Target, the cell division protein SepF from a Thermoplasmatales archaeon: MINMFGRQKKGYIDLEETGVEKKEEAKMYVRIAEVHKYEDLKELIKHVYEGNMLVMDISPVSADSIEVERIINEMKRVASDVNGDIVGIDRNRFMITPAGVKVDRRKLKTY

Starting binder, a 113-residue nanobody (VHH): EVQLVESGGGVVQPGGSLRLSCVASRINIGLLDIAWYRQTPGNQRDWLATISILSRATYADSVKGRFTVSRDNAKNTVYLQMNSLRPEDTALYYCRDDWFDYWGQGTLVTVSS

The predicted pose of the binder on its target:
């Protein structure tokens, strides 16, 4: 009675069936990652091309200004390529958005 | 330490033009969104314009069409070109990255006959 009749979430590592481990899919995910080196971007870039937002924490590499510039320059190219956006949201974190998602730089009045 | 320094203010007649500069030190300005603000005595700072890391510009309605923001990352500088200036543009002008906790001294623009 195991895999034939069970309802289950489809995982990255799980078998599928009616056993889709996740029945609800978001239109978009916000993926969160630490970046330790430039080469980490290869895997992270895929998420942006798939239509997800990416939040990169560069604190592990923040002391290496040359590496930070390489990382951010690459992500600027990715953001431009998908017609998305990139913004630093604090000293150590950058957010990259996919096609169709824009960061509005106009300041909303909330006072 | 990281600093953004404004310059280029002065006295101009109504209808005149000025270009303000925002020069970064100890940081690559190409990694920053840079915003321009202005302040008159007794009032809060008003947001005017932002230029993104991707060099895309956004403007407040009060200055759209008259002000242009641009960047020159090779000079580590952002500019605010102000045209068709009016007396109500008289203010102290600041540049900053909103995520860094820093306000400079600003640069004064006075528009008067």
């Amino acid at each position: 009675m195991i895999n034939m009749f069970g309802r289950q979430k489809k995982g990255y590592i799980d078998l599928e069936e009616t056993g889709v481990e996740k029945k609800e899919e978001a239109k978009m995910y916000v993926r969160i990652a630490e970046v330790h080196k430039y080469e980490d971007l290869k895997e992270l870039i895929k998420h942006v091309y798939e239509g997800n937002m990416l939040v990169m924490d560069i604190s592990p590499v923040s002391a290496d200004s040359i590496e930070v510039e390489r990382i951010i320059n690459e992500m600027k190219r990715v953001a431009s390529d998908v017609n998305g956006d990139i913004v630093g949201i604090d000293r150590n974190r950058f957010m990259i958005t996919p096609a169709g998602v824009k960061v509005d730089r106009r300041k909303l009045k909330t006072y | 330490e990281v600093q953004l320094v404004e310059s280029g203010g002065g006295v101009v007649q109504p209808g005149g033009s000025l270009r303000l500069s925002c020069v970064a030190s100890r940081i690559n300005i190409g990694l920053l969104d840079i915003a321009w603000y202005r302040q008159t005595p007794g009032n809060q700072r008003d947001w005017l314009a932002t230029i993104s890391i991707l060099s895309r510009a956004t403007y407040a309605d009060s200055v759209k069409g008259r002000f242009t923001v641009s960047r020159d990352n090779a000079k580590n500088t952002v500019y605010l070109q102000m045209n068709s200036l009016r007396p109500e543009d008289t203010a102290l002008y600041y540049c900053r990255d909103d995520w860094f906790d820093y306000w400079g001294q600003g640069t004064l623009v006075t528009v008067s006959s």

The site spanned a target helix (E69 to S80), the strands around I86, V87, G88 and F94, and a basic loop carrying R105, R106 and K107. Residues are numbered sequentially along each chain, not by an antibody scheme. All structures and binding outcomes here come from computed models, not from measurements.

## Trial 1: S52T

The binder's S52, in CDR2, only grazed target R105. The S52T variant showed reduced predicted binding. T52 packed against R105 and binder W99 gained contact with target F94, but W99 lost its hold on target G88 and I89, and binder N28 stopped packing on target E69. The extra methyl group may have shifted the binder.

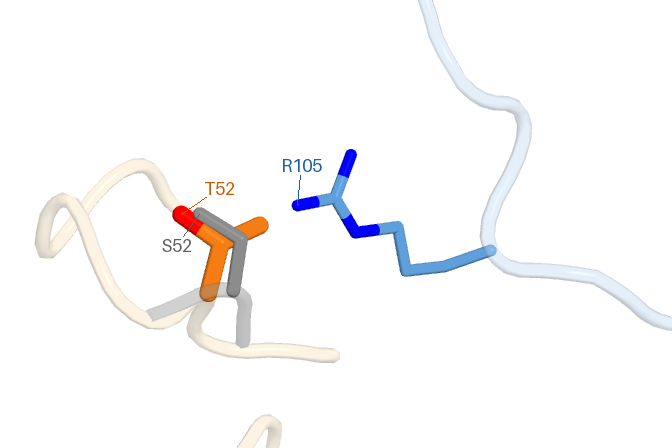
S52T beside target R105, with the old side chain in gray, the new one in orange and the target in blue. The close-ups each come from a single predicted structure, whose polar contacts are dashed; the discussion ignores those that don't recur across predictions.

## Trial 2: L54S+Y59R

In CDR2, L54 lay against target K76, D85 and I86, while Y59 brushed target R106. Carrying L54S+Y59R, the binder was predicted to bind far worse than the best design so far, still the starting sequence. No reliable complex emerged. Losing leucine's nonpolar bulk was a plausible cause, though this pair could not separate the two mutations.

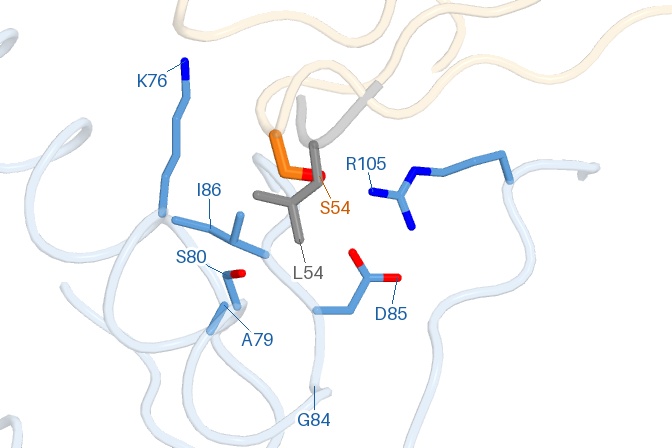
L54S with nearby target residues, including K76, D85 and I86.

## Trial 3: W99Q+F100N

In CDR3, W99 packed against target G88 and I89 and hydrogen-bonded to the G88 backbone, and F100 rested on target R91. For predicted binding, W99Q+F100N was beneficial, and both mutations were carried forward. Q99 packed against target G88 and D90 and hydrogen-bonded to the D90 backbone, while N100 only skimmed D90 and R91. Amides may suit this charged edge better than aromatic rings, but neither mutation was tested alone.

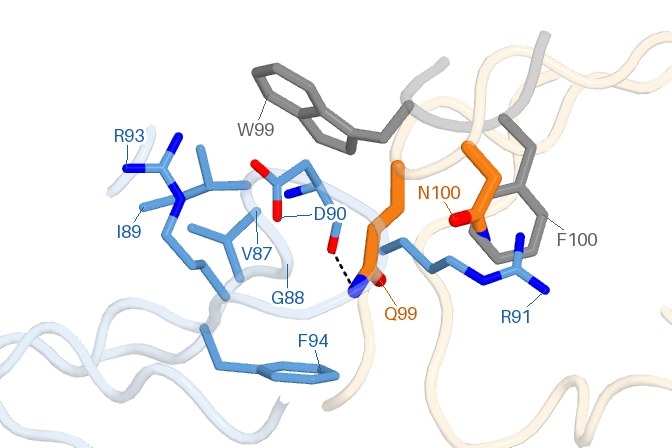
W99Q+F100N near target G88, I89, D90 and R91.

## Trial 4: Y59R

The binder's Y59 had only marginal contact with target R106. After Y59R, the modelled binder held on about as tightly as the best design so far, and the mutation was not kept. R59 was just as peripheral, although binder T58 picked up contact with target R105. This tolerance pointed to L54S as the likelier problem in trial 2.

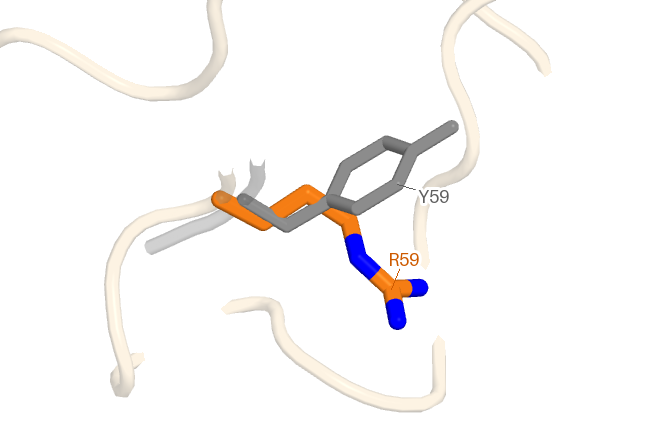
Y59R, with no target residue near enough to be drawn.

## Trial 5: D33I

D33, in CDR1, formed a salt bridge with target R105. D33I was predicted to strongly disfavor complex formation. The variant could not be placed on the target with confidence. Isoleucine cannot pair with arginine's charge, so the loss of the salt bridge was the likely reason.

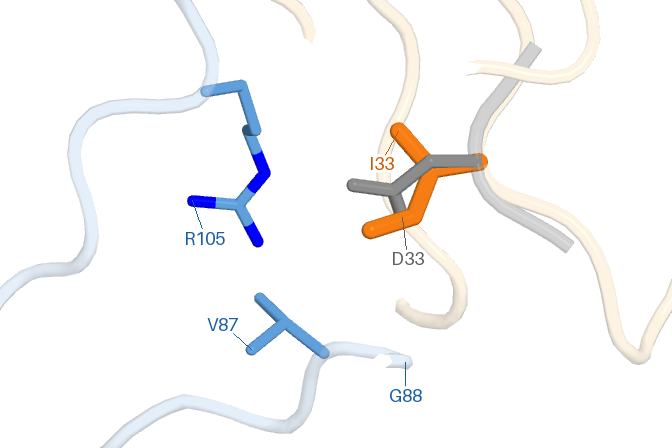
D33I near target V87, G88 and R105.

## Trial 6: D33G+I53V

Binder D33 paired with target R105, and I53 in CDR2 nestled among target K76, I86, V87 and F94. The D33G+I53V variant showed greatly reduced predicted binding, with no dependable docked structure. Glycine removed the charge, which might have been enough on its own. Valine would fill the hydrophobic patch less fully, but its share was unknown.

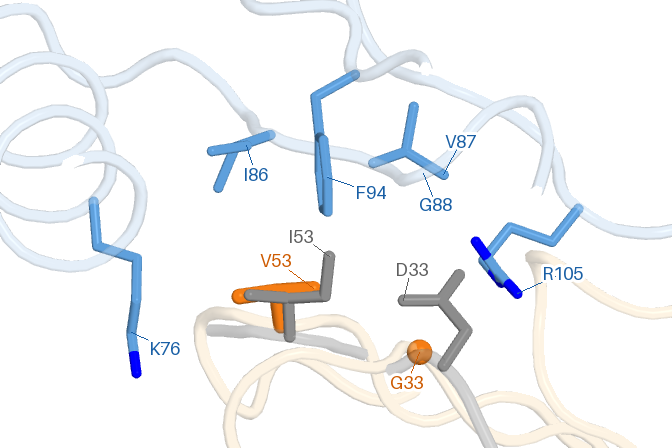
D33G+I53V with target residues including I86, V87, F94 and R105.

## Trial 7: L54I+D98S

Binder L54 covered target K76, D85 and I86, and D98 in CDR3 made a salt bridge with target K107. Carrying L54I+D98S, the binder was expected to bind far worse than the best design so far. Its position on the target was uncertain. The pair reshaped a packing side chain and removed a charge, and either could have contributed.

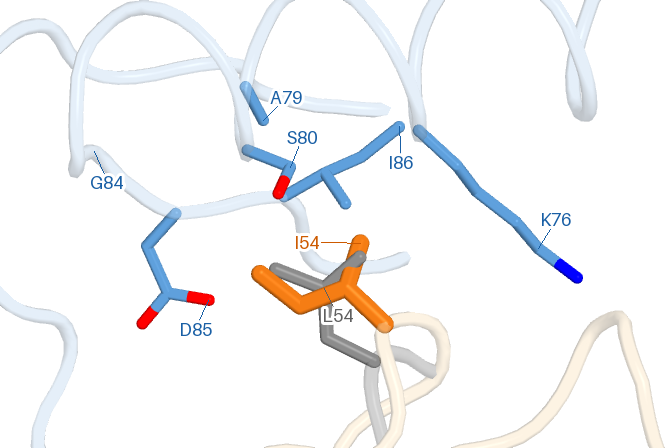
L54I near target K76, D85 and I86.

## Trial 8: G30S+Y59Q

G30 in CDR1 lightly touched target K76, as Y59 in CDR2 did target R106. In the models, G30S+Y59Q was beneficial for binding, and the pair joined the best design so far. S30 now made a backbone hydrogen bond to K76, and Q59 made one to R106. Because backbone atoms were involved, the mutations may have helped by adjusting the local conformation. Their separate effects were not established.

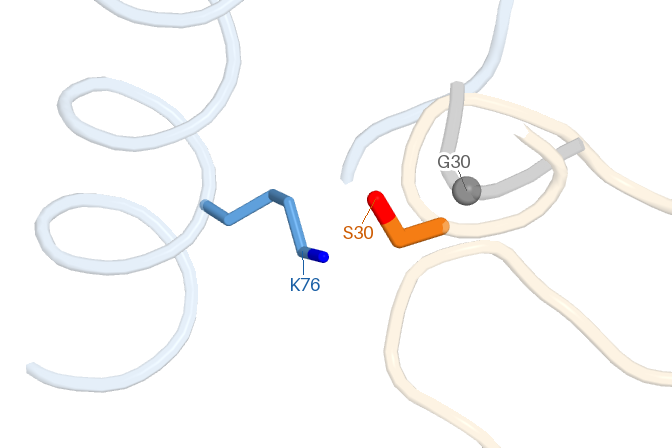
G30S beside target K76.

## Trial 9: T50E

T50, in CDR2, packed against target R105. After T50E, the binder was predicted to hold on far more loosely than the best design so far. E50 still packed against R105 but formed no salt bridge, and the contacts did not explain so large a drop. A bigger, charged side chain may be costly to bury near an arginine already paired with binder D33.

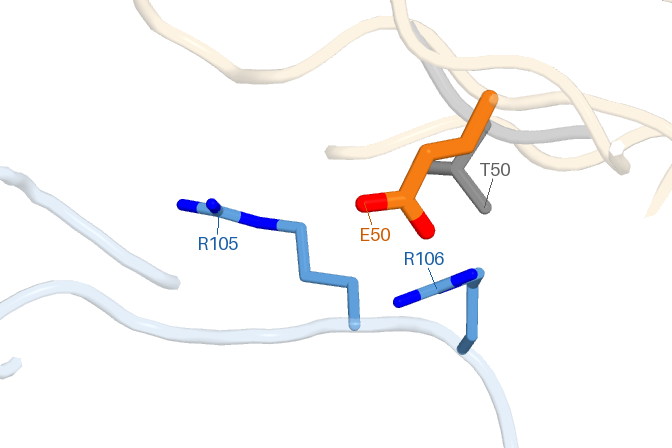
T50E beside target R105 and R106.

## Trial 10: T58R

T58, also in CDR2, leaned on target R106. By prediction, T58R disfavored complex formation. R58 found no stable partner, and the basic loop probably repelled its positive charge. A like-charge approach between binder R56 and target K102 disappeared, but that was evidently not enough to compensate.

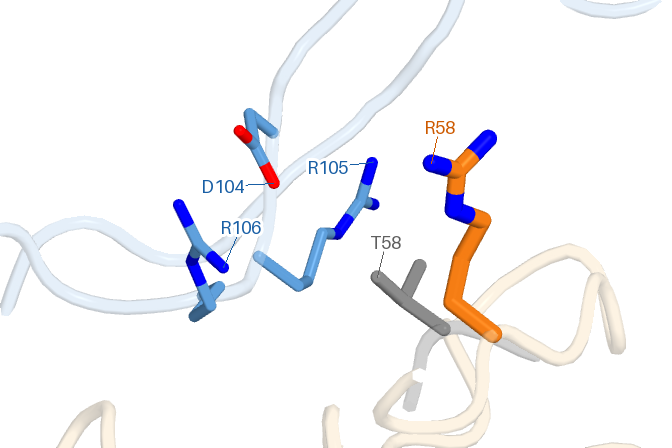
T58R near target D104, R105 and R106.

## Trial 11: D33S+I53R

Binder D33 supplied the salt bridge to target R105, and I53 sat on target K76, I86, V87 and F94. The D33S+I53R variant showed sharply reduced computed binding and yielded no trustworthy complex. Serine lacked the charge, and arginine would bring a positive group into a largely nonpolar patch beside a lysine. As in trial 6, the loss of D33 obscured the effect at position 53.

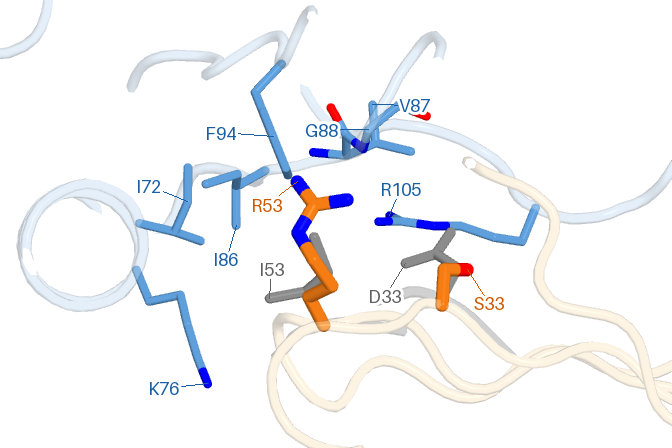
D33S+I53R laid onto the earlier design's pose, near target K76, I86, V87, F94 and R105.

## Trial 12: T58N+N100F

Binder T58 packed against target R106, while N100 made only glancing contact with target R91. Carrying T58N+N100F, the binder was predicted to bind worse than the best design so far. F100 restored packing on R91, but N58 had no lasting target contact. The lost contact at position 58 may have been responsible, although a cost from phenylalanine could not be excluded.

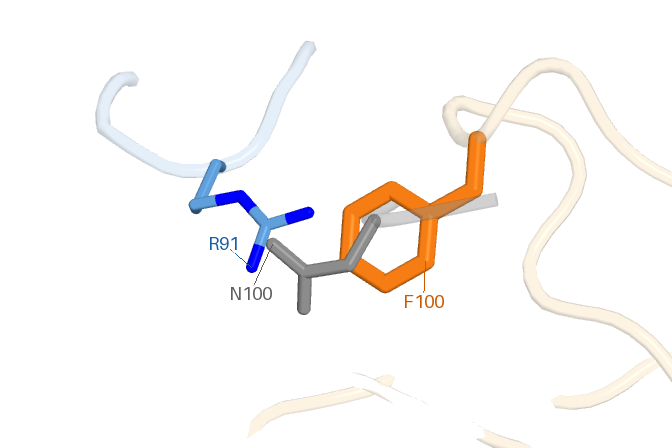
N100F beside target R91.

## Trial 13: L54I

The binder's L54 spanned target K76, D85 and I86. As far as modelled binding went, L54I was detrimental. I54 kept only the K76 contact, while binder N100 gained packing on target R91. Isoleucine is the same size as leucine but branches nearer the backbone, which probably kept it from reaching the strand. The drop was smaller than in trial 7, suggesting that D98S had added to that loss, though the backgrounds differed.

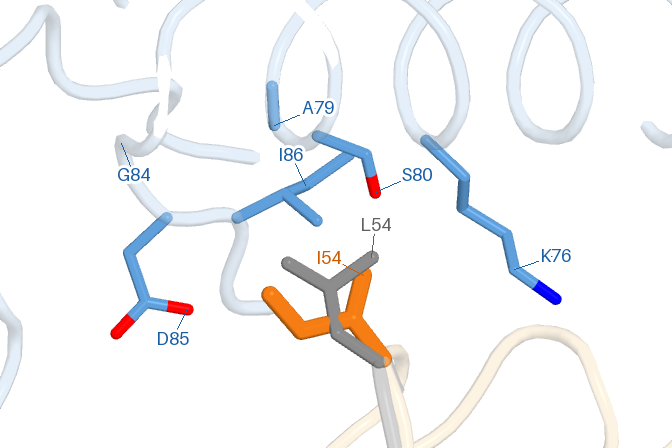
L54I with target K76, A79, S80, G84, D85 and I86.

## Trial 14: S30A+L54V

Binder S30 had a backbone hydrogen bond to target K76, and L54 packed against target K76, D85 and I86. After S30A+L54V, the binder was expected to hold on much more loosely than the best design so far. No convincing binding arrangement was found. Valine branches early like isoleucine and is smaller, so poor packing was a likely factor, but S30A may also have mattered.

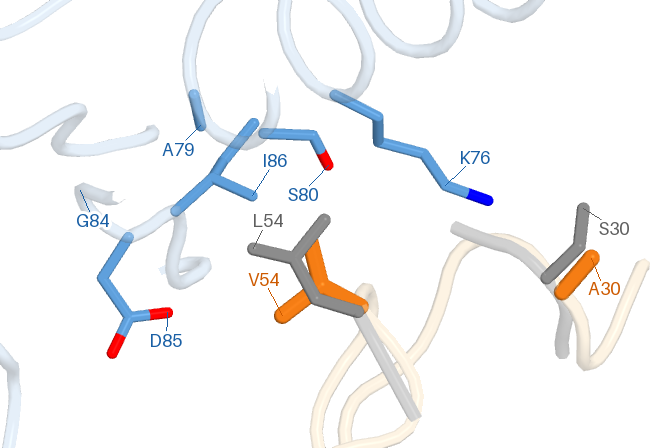
S30A+L54V laid onto the earlier design's pose, near target K76, D85 and I86.

## Trial 15: T58Q

The binder's T58 rested against target R106. T58Q was predicted to favor complex formation and was carried forward. Q58 hydrogen-bonded to target D104 and to the backbone of target R105, and binder R56 no longer lay close to target K102. Glutamine apparently offered an uncharged donor and acceptor with a reach that the shorter asparagine lacked.

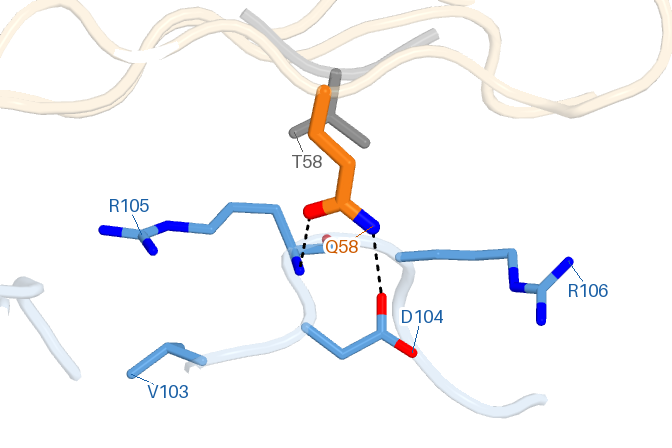
T58Q near target V103, D104, R105 and R106.

## Trial 16: Q58L

Binder Q58 made hydrogen bonds to target D104 and the R105 backbone. The Q58L variant showed reduced predicted binding. L58 scarcely touched either residue, and binder R56 again approached the like charge of target K102. Since leucine is similar in size but nonpolar, glutamine's advantage probably came from its amide.

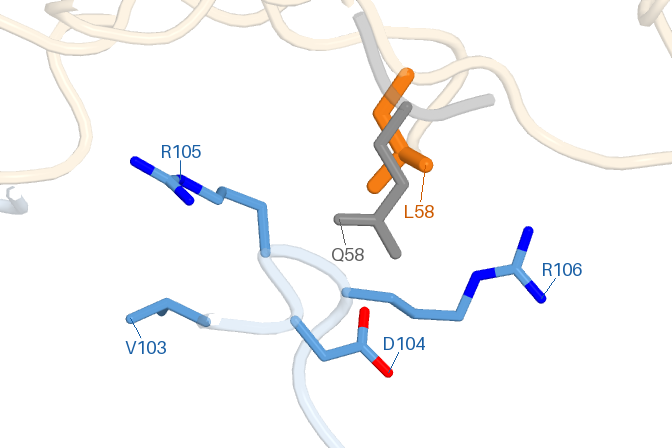
Q58L near target V103, D104, R105 and R106.

The best design overall came from trial 15. It carried G30S+T58Q+Y59Q+W99Q+F100N, had a confidently modelled interface and was predicted to bind far better than the starting nanobody.

Final sequence: EVQLVESGGGVVQPGGSLRLSCVASRINISLLDIAWYRQTPGNQRDWLATISILSRAQQADSVKGRFTVSRDNAKNTVYLQMNSLRPEDTALYYCRDDQNDYWGQGTLVTVSS

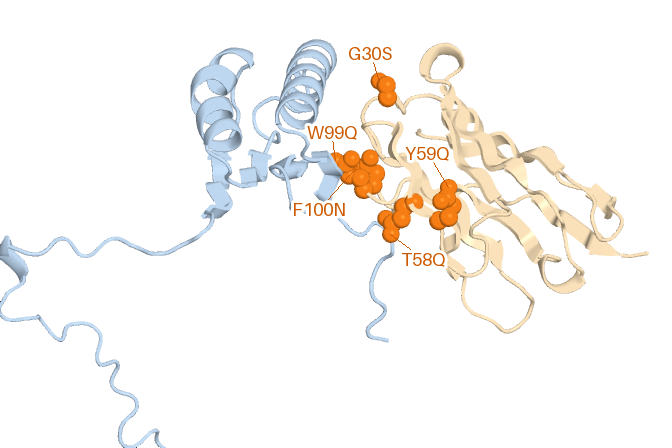
The final complex, with the target in pale blue, the binder in pale orange and the side chains that differ from the start as orange spheres.

For this target, the predictions favor acidic binder residues facing the basic loop: D33 for target R105 and, on less direct evidence, D98 for target K107. Along the same loop they favor small, neutral side chains at binder positions 50 and 52, and glutamine at 58 to reach target D104 and the R105 backbone.

Between the helix and the strands, the models favor leucine at binder position 54. The binder's I53 covers the hydrophobic patch of target I86, V87 and F94, though it was never varied alone. At the edges, the polar binder pairs S30 with Q59 and Q99 with N100 are favored, each supported only as a pair.

The predictions argue against removing the binder's charge at 33, shrinking or reshaping L54, and placing glutamate at 50, threonine at 52, or arginine or leucine at 58.